Q: The target is a YscE family type III secretion needle protein from Paraburkholderia: MTNDKPSTVARLTDLLQALHRCQEVIQSGSLATDGAQKSSMLSRIDELAREAHSLWPQGTEDADPEFLEIMRVKQAIQNLVVNCRASLAS

The starting design is a 79-residue minibinder: EEEEEEEEEEEMEEMIIELIILLKETIPSFIELLKNNGGNLSEEVKEEILWYIKQSIELMYYLQRFRRRRRRRRRRRRQ

In silico complex, binder last:
Amino acid sequence: MTNDKPSTVARLTDLLQALHRCQEVIQSGSLATDGAQKSSMLSRIDELAREAHSLWPQGTEDADPEFLEIMRVKQAIQNLVVNCRASLAS
Amino acid sequence: EEEEEEEEEEEMEEMIIELIILLKETIPSFIELLKNNGGNLSEEVKEEILWYIKQSIELMYYLQRFRRRRRRRRRRRRQ
């Protein structure tokens, strides 16, 4: 019943790992000819991005080590989401 | 006592610098993606990338301002 600070970074890290798995599937080429699987992957990425967005802070706060770590993981997640979406669009 | 504060401040400074470096790498990468692949991206995806760029710039500006405030506080304590 604490502020759950460890769970925020851990949950974001789990989401990052899930996005890395999505990227691996996309880069493998296994989706290249299957529009239904591409659409399903896009929905998965959207779900992961939405969940991550609900966990990170929306404004600026005093920077402490946990805030900085959350922002670092946030940037990694945003980078993966952008690259995965772009890869699926091509 | 002050040694512990200096170590914590140094660790924070390193974390801030690493995040600024990441932001400085990410922003041009997103801009290049828009310039080179914008025709392949839906308008919704392009708008989202622009929003991420904006958020990244704002965070980088905030971190740089935060560093200046921390350095001014450290100078005053040492005087």

Where do they meet?

A: All structures and binding outcomes here are computed predictions, not measurements. Two binder helices lie along a target helix, from P65 to A86, and reach the loop before it. The target offers nonpolar patches at L68, M71 and V82, with polar Q75 and N79 between them.

Q: The starting design is our template, the best so far. What happens with M12D, F30L and E48V?

A: Binder M12 rests against target A63, D64, P65 and L68, F30 covers target N79 and V82, and E48 forms a salt bridge with target R85. Predicted binding is greatly reduced, with no reliable placement of the binder, so the template stays. One plausible cost is putting an aspartate beside the target's acidic D64.

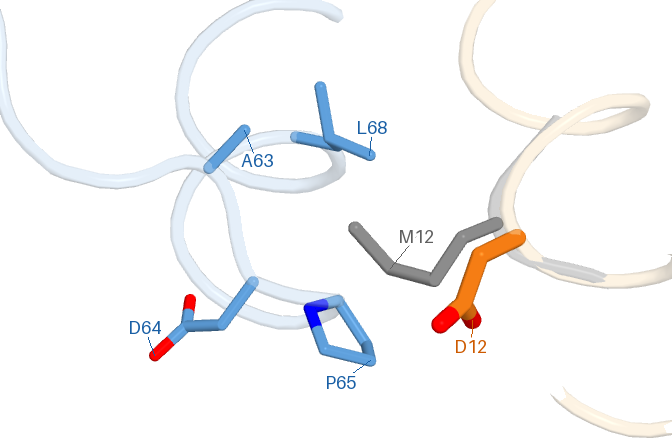
M12D overlaid on the template pose, with the old side chain gray, the new one orange, and target A63, D64, P65 and L68 blue. These views use one predicted model apiece and draw its polar contacts as dashes; the text follows the consensus of the predictions, so the two can differ.

Q: What about I16W, L22N and F66M?

A: Binder I16, L22 and F66 touch target L68, Q75 and A63, respectively. The candidate comes out far behind in the prediction. Its position is uncertain, but tryptophan may be too bulky beside target L68.

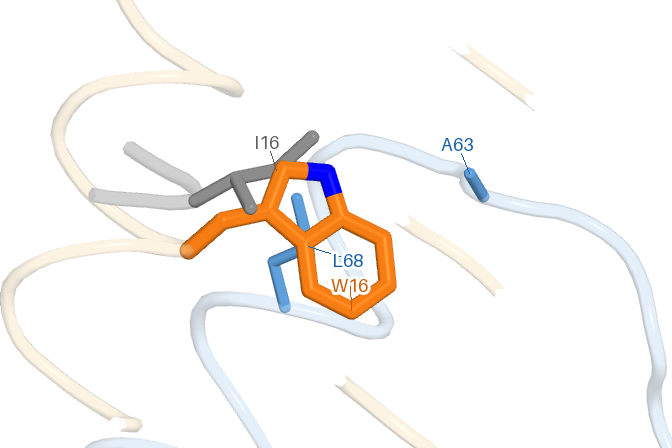
I16W beside target A63 and L68.

Q: And I16Y with F30T?

A: Binder I16 meets target L68, and F30 meets target N79 and V82. Predicted affinity decreases sharply. Y16 reaches target A63 as well as L68, and binder L33 gains target N83, but T30 only grazes N79. The added contacts probably cannot make up for losing a large ring over V82.

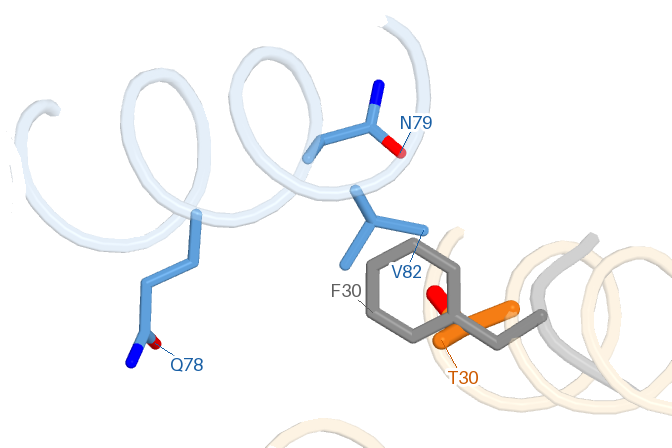
F30T near target Q78, N79 and V82.

Q: How do L19K, F30H and L59M fare?

A: Binder L19 and L59 share target M71, with L19 also touching R72, while F30 covers target N79 and V82. The set is predicted to be strongly deleterious, and no dependable pose emerges. Lysine brings positive charge near target R72 and histidine is more polar than phenylalanine, so both may spoil nonpolar contacts.

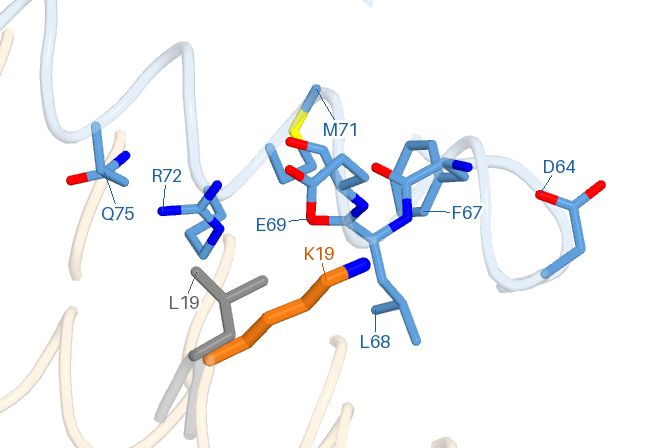
L19K overlaid on the template pose near target L68, M71 and R72.

Q: What do L19M, N40L and S56G do?

A: Binder L19 lies against target M71 and R72, N40 brushes target A89, and S56 hydrogen-bonds to target Q75. These changes are expected to reduce affinity greatly. The new contacts are unresolved, though glycine cannot make a side-chain hydrogen bond and may loosen the second helix.

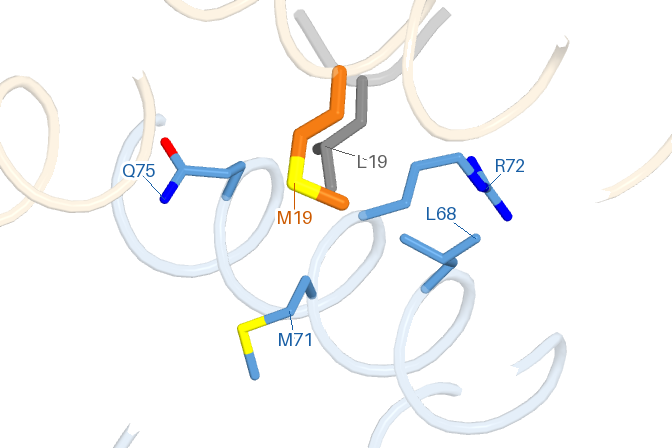
L19M overlaid on the template pose near target M71, R72 and Q75.

Q: Suppose the changes are I16P, L19F and L63M?

A: Binder I16 and, faintly, L63 touch target L68, while L19 meets target M71 and R72. Predicted binding is much reduced, leaving the arrangement unclear. Proline lacks the backbone hydrogen that a helix needs, making it a reasonable suspect.

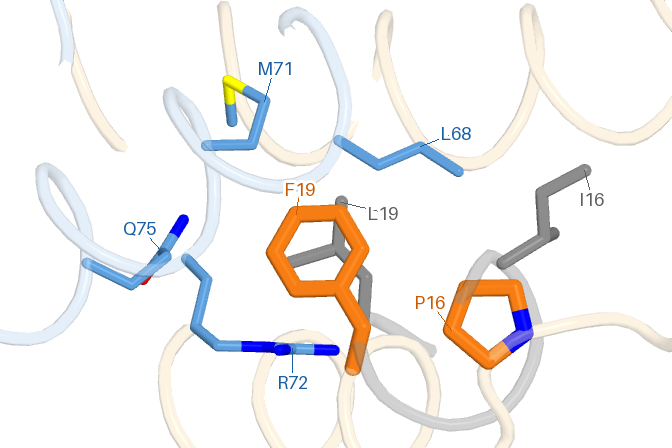
L19F and I16P near target L68, M71 and R72.

Q: What about L23F with E48M?

A: Binder L23 leans on target Q75, and E48 pairs with target R85. This candidate falls far behind in the prediction. Methionine cannot keep the salt bridge, but without a trustworthy pose, the contacts do not establish the cause.

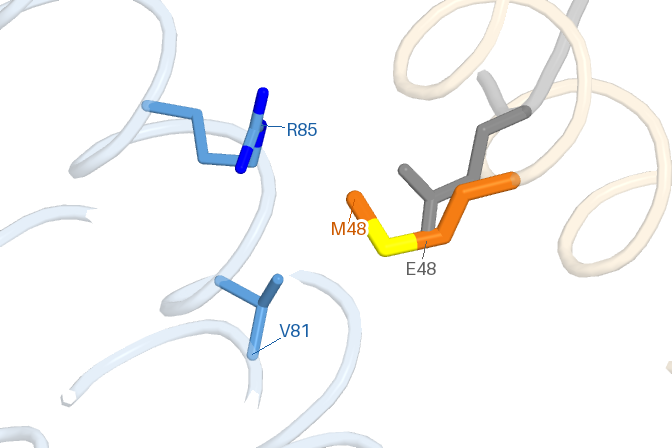
E48M beside target V81 and R85.

Q: And N40Y with F66H?

A: They sit at opposite ends of the interface, binder N40 just reaching target A89 and F66 resting on target A63. Predicted affinity decreases steeply. The binder has no settled position, so contacts offer no explanation.

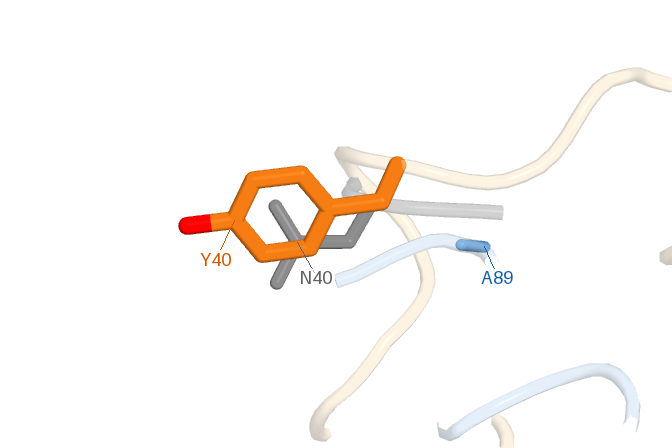
N40Y overlaid on the template pose beside target A89.

Q: How do V45F and F66Q compare with the template?

A: Both are in the binder's second helix, where V45 has no steady partner and F66 touches target A63. Predicted binding is improved, and this candidate becomes the template. F45 reaches target V82, R85 and A86. Q66 hydrogen-bonds to the backbone of target E61 and A63. Binder R69 also bonds to the E61 backbone, while binder Y62 trades its bond there for bonds to target T60. Covering unused surface and satisfying the loop's polar backbone could both help, but neither change is isolated.

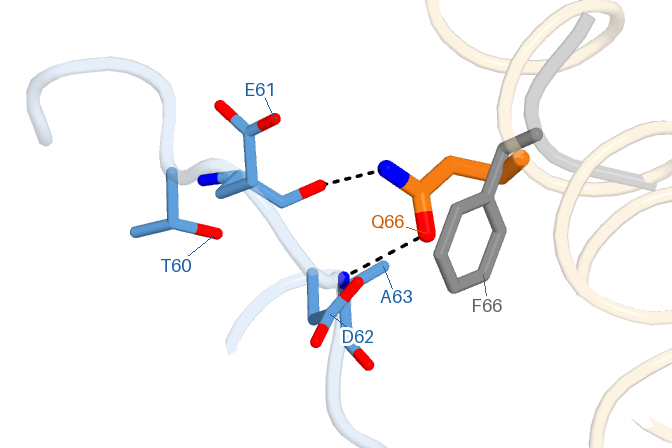
F66Q beside target T60, E61, D62 and A63.

Q: On that template, what do F30I and Q66E do?

A: Binder F30 covers target N79 and V82, and Q66 bonds to the target loop. The pair is predicted to be highly deleterious, with no clear docking. Glutamate cannot donate glutamine's hydrogen bonds and may repel target E61 and D62, while isoleucine offers less surface than the ring.

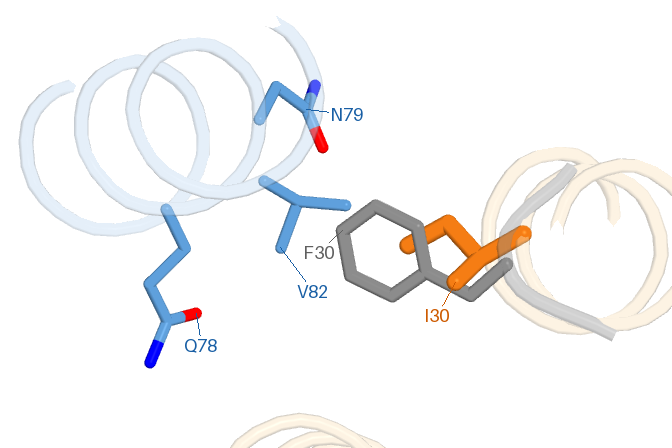
F30I overlaid on the template pose near target Q78, N79 and V82.

Q: What about L41Y and L59I?

A: L41, in the binder's loop, skims target A86 and A89, and L59 meets target M71. Predicted binding is essentially unchanged, so neither change is kept. Y41 lies more fully against both alanines and I59 retains M71, but binder R69 loses some contact with target E61. The main nonpolar contacts seem preserved.

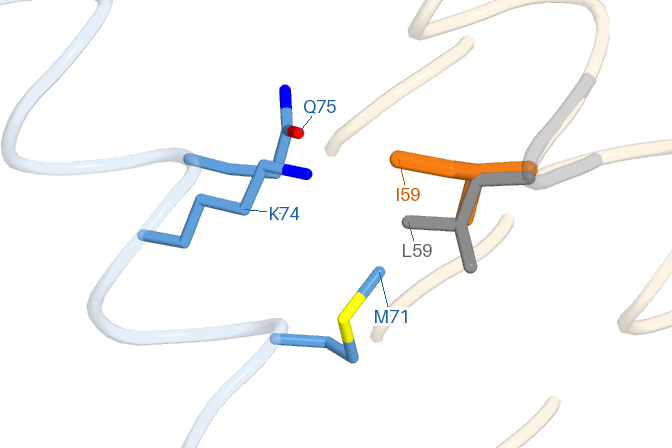
L59I near target M71, K74 and Q75.

Q: And L19F, Y62E and L63I?

A: Binder L19 touches target M71 and R72, and L63 grazes target L68. Binder Y62 hydrogen-bonds to target T60 and A63 and rests against F67. Predicted affinity decreases greatly, and the pose is uncertain. Replacing a ring with an acid beside the acidic target loop is probably costly, and phenylalanine may fit poorly at 19.

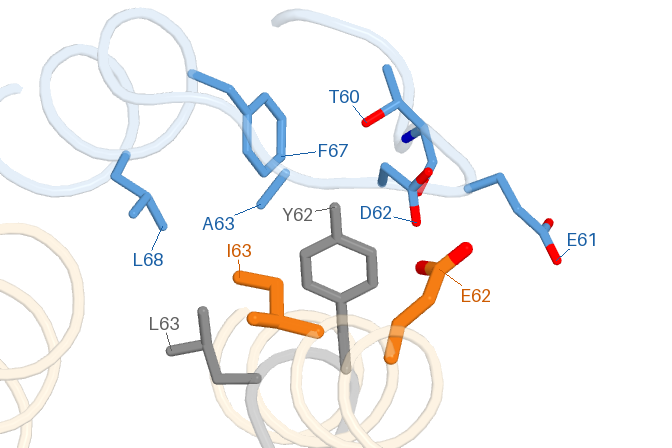
Y62E and L63I overlaid on the template pose near target T60, A63, F67 and L68.

Q: What follows from M15S, L19A and F45L?

A: Binder M15 covers target P65 and L68, L19 covers target M71 and R72, and F45 covers target V82, R85 and A86. The candidate comes out far behind in the prediction, without a reliable binding position. All three side chains shrink, which likely removes nonpolar contact along the site.

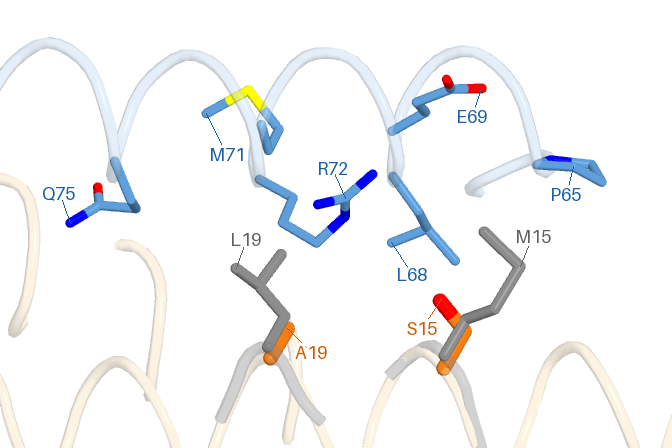
M15S and L19A overlaid on the template pose near target P65, L68, M71 and R72.

Q: How about N40S with Y62W?

A: Binder N40 brushes target A89, while Y62 bonds to the target loop and touches F67. The pair is predicted to be about neutral, and the template stays. S40 still brushes A89. W62 loses the hydrogen bonds but lies against target T60, D62, A63 and F67, so its broader ring may compensate.

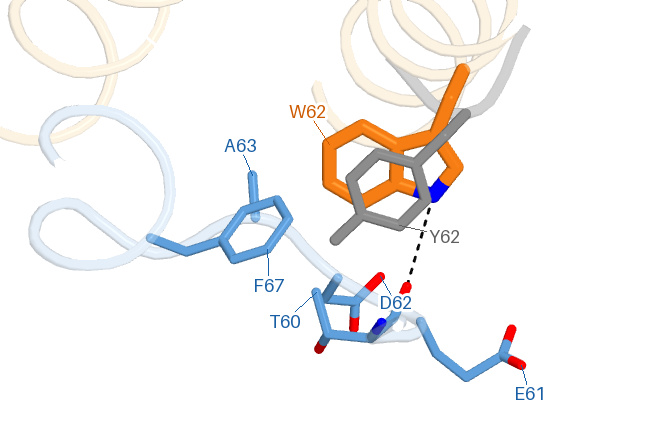
Y62W near target T60, D62, A63 and F67.

Q: What do T26S, F30W and L41Y give?

A: Binder T26 only grazes target Q75, F30 covers target N79 and V82, and L41 skims target A86 and A89. Predicted affinity increases, and all three changes enter the template. S26 hydrogen-bonds to target Q75 and N79. W30 keeps the old ring's partners, adds target Q78 and bonds to N79, while Y41 covers both alanines. Tryptophan plausibly suits this mixed surface by combining a large ring with a hydrogen-bond donor. L41Y appears in an earlier neutral pair, which points toward the other two changes without separating them.

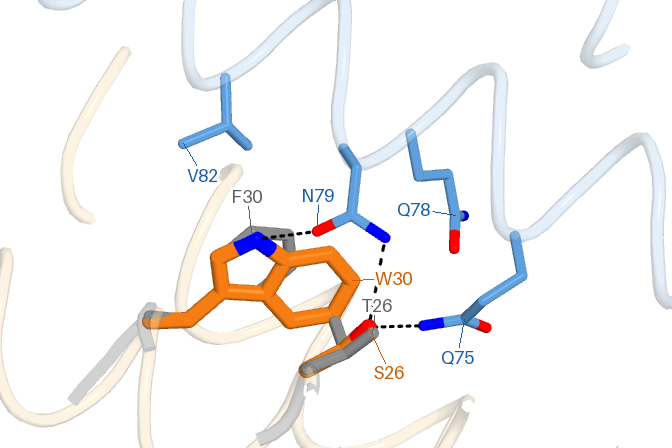
F30W and T26S near target Q75, Q78, N79 and V82.

Q: What happens with L33M, E48L and Q55E?

A: Binder L33 lightly touches target V82 and A86, E48 pairs with target R85, and Q55 just reaches target K74. Together the changes are expected to enhance affinity, and they are carried forward. M33 settles against V82, and E55 forms a salt bridge with K74. L48 only skims target H53, V81 and R85, but binder E44 takes over the R85 bridge, despite lying near acidic target D46. The gain may reflect added charge pairing and a closer fit at V82, although binder L23 loses target Q75.

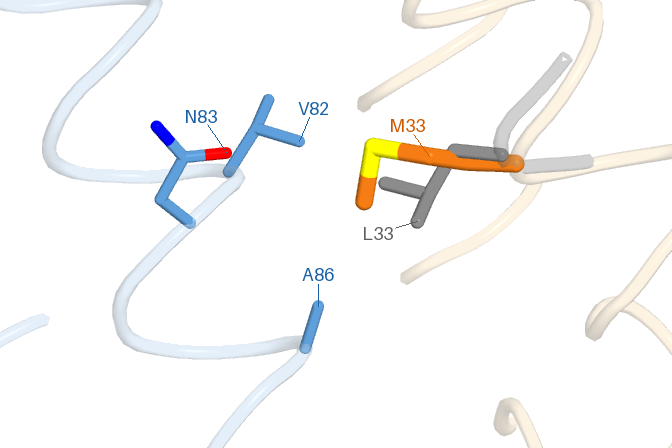
L33M near target V82, N83 and A86.

Q: And Y41H, L48I and L63F?

A: Binder Y41 covers target A86 and A89, L48 skims target H53, V81 and R85, and L63 grazes target L68. Predicted binding is severely reduced. No dependable pose shows why, though histidine may cover the alanines less well and branching next to the backbone at 48 may strain the helix.

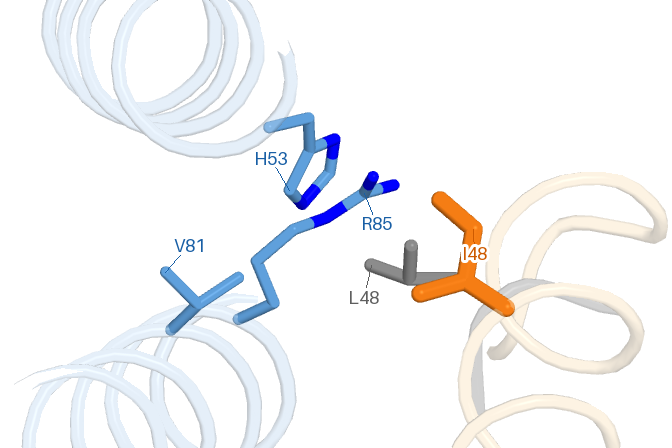
L48I overlaid on the template pose near target H53, V81 and R85.

Q: What about E44R with F45W?

A: Binder E44 bridges to target R85 near D46, and F45 touches target V82, R85 and A86. This candidate comes out behind in the prediction and is not kept. R44 finds no steady partner, and W45 keeps V82 and R85 but loses A86. Binder Y41 also loses both target alanines, and I49 loses target V82. The missing salt bridge and crowding by the larger ring could each contribute.

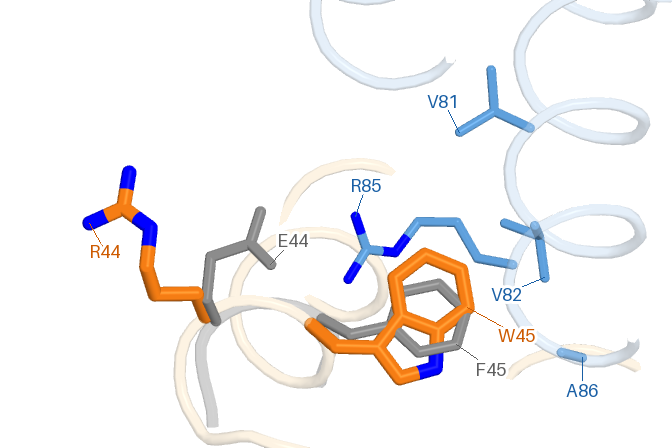
F45W and E44R near target V81, V82, R85 and A86.

Q: Which design is best overall?

A: The template carrying T26S, F30W, L33M, L41Y, V45F, E48L, Q55E and F66Q comes out far ahead of the start in the prediction, with a confidently modelled interface. Its sequence is: EEEEEEEEEEEMEEMIIELIILLKESIPSWIEMLKNNGGNYSEEFKELILWYIKESIELMYYLQRQRRRRRRRRRRRRQ

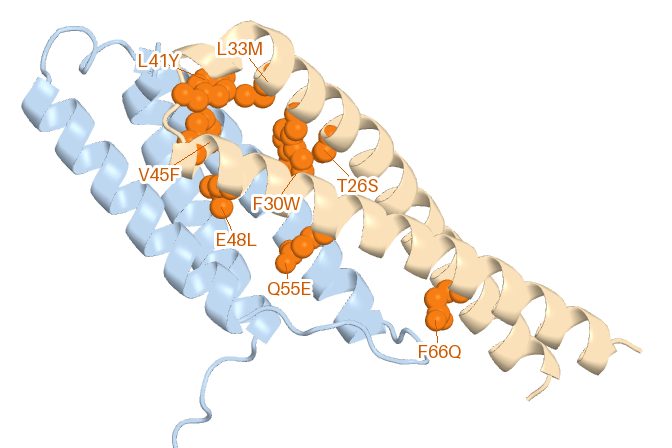
The final complex, with the target pale blue, the binder pale orange, and side chains that differ from the start as orange spheres.

Q: What does this target want from a binder?

A: The predictions favor nonpolar binder residues M12, M15, I16, L19 and L59 over target P65, L68 and M71. Farther along, they favor binder W30, M33, F45, I49 and Y52 around target V82, with Y41 over target A86 and A89. Polar groups get matching partners: binder S26 and W30 at the target's Q75 and N79 patch, E55 at target K74, and E44 at target R85. The acidic target loop suits an aromatic at binder position 62, glutamine at 66, and the positive charges of binder R69 and R73.

The predictions disfavor candidates that put charge into the nonpolar patch, acids beside the target loop, proline or glycine in the helices, or smaller side chains at binder position 30. Every candidate replacing binder L19 also falls far behind. Because the changes always come in groups, these preferences for individual positions remain inferences.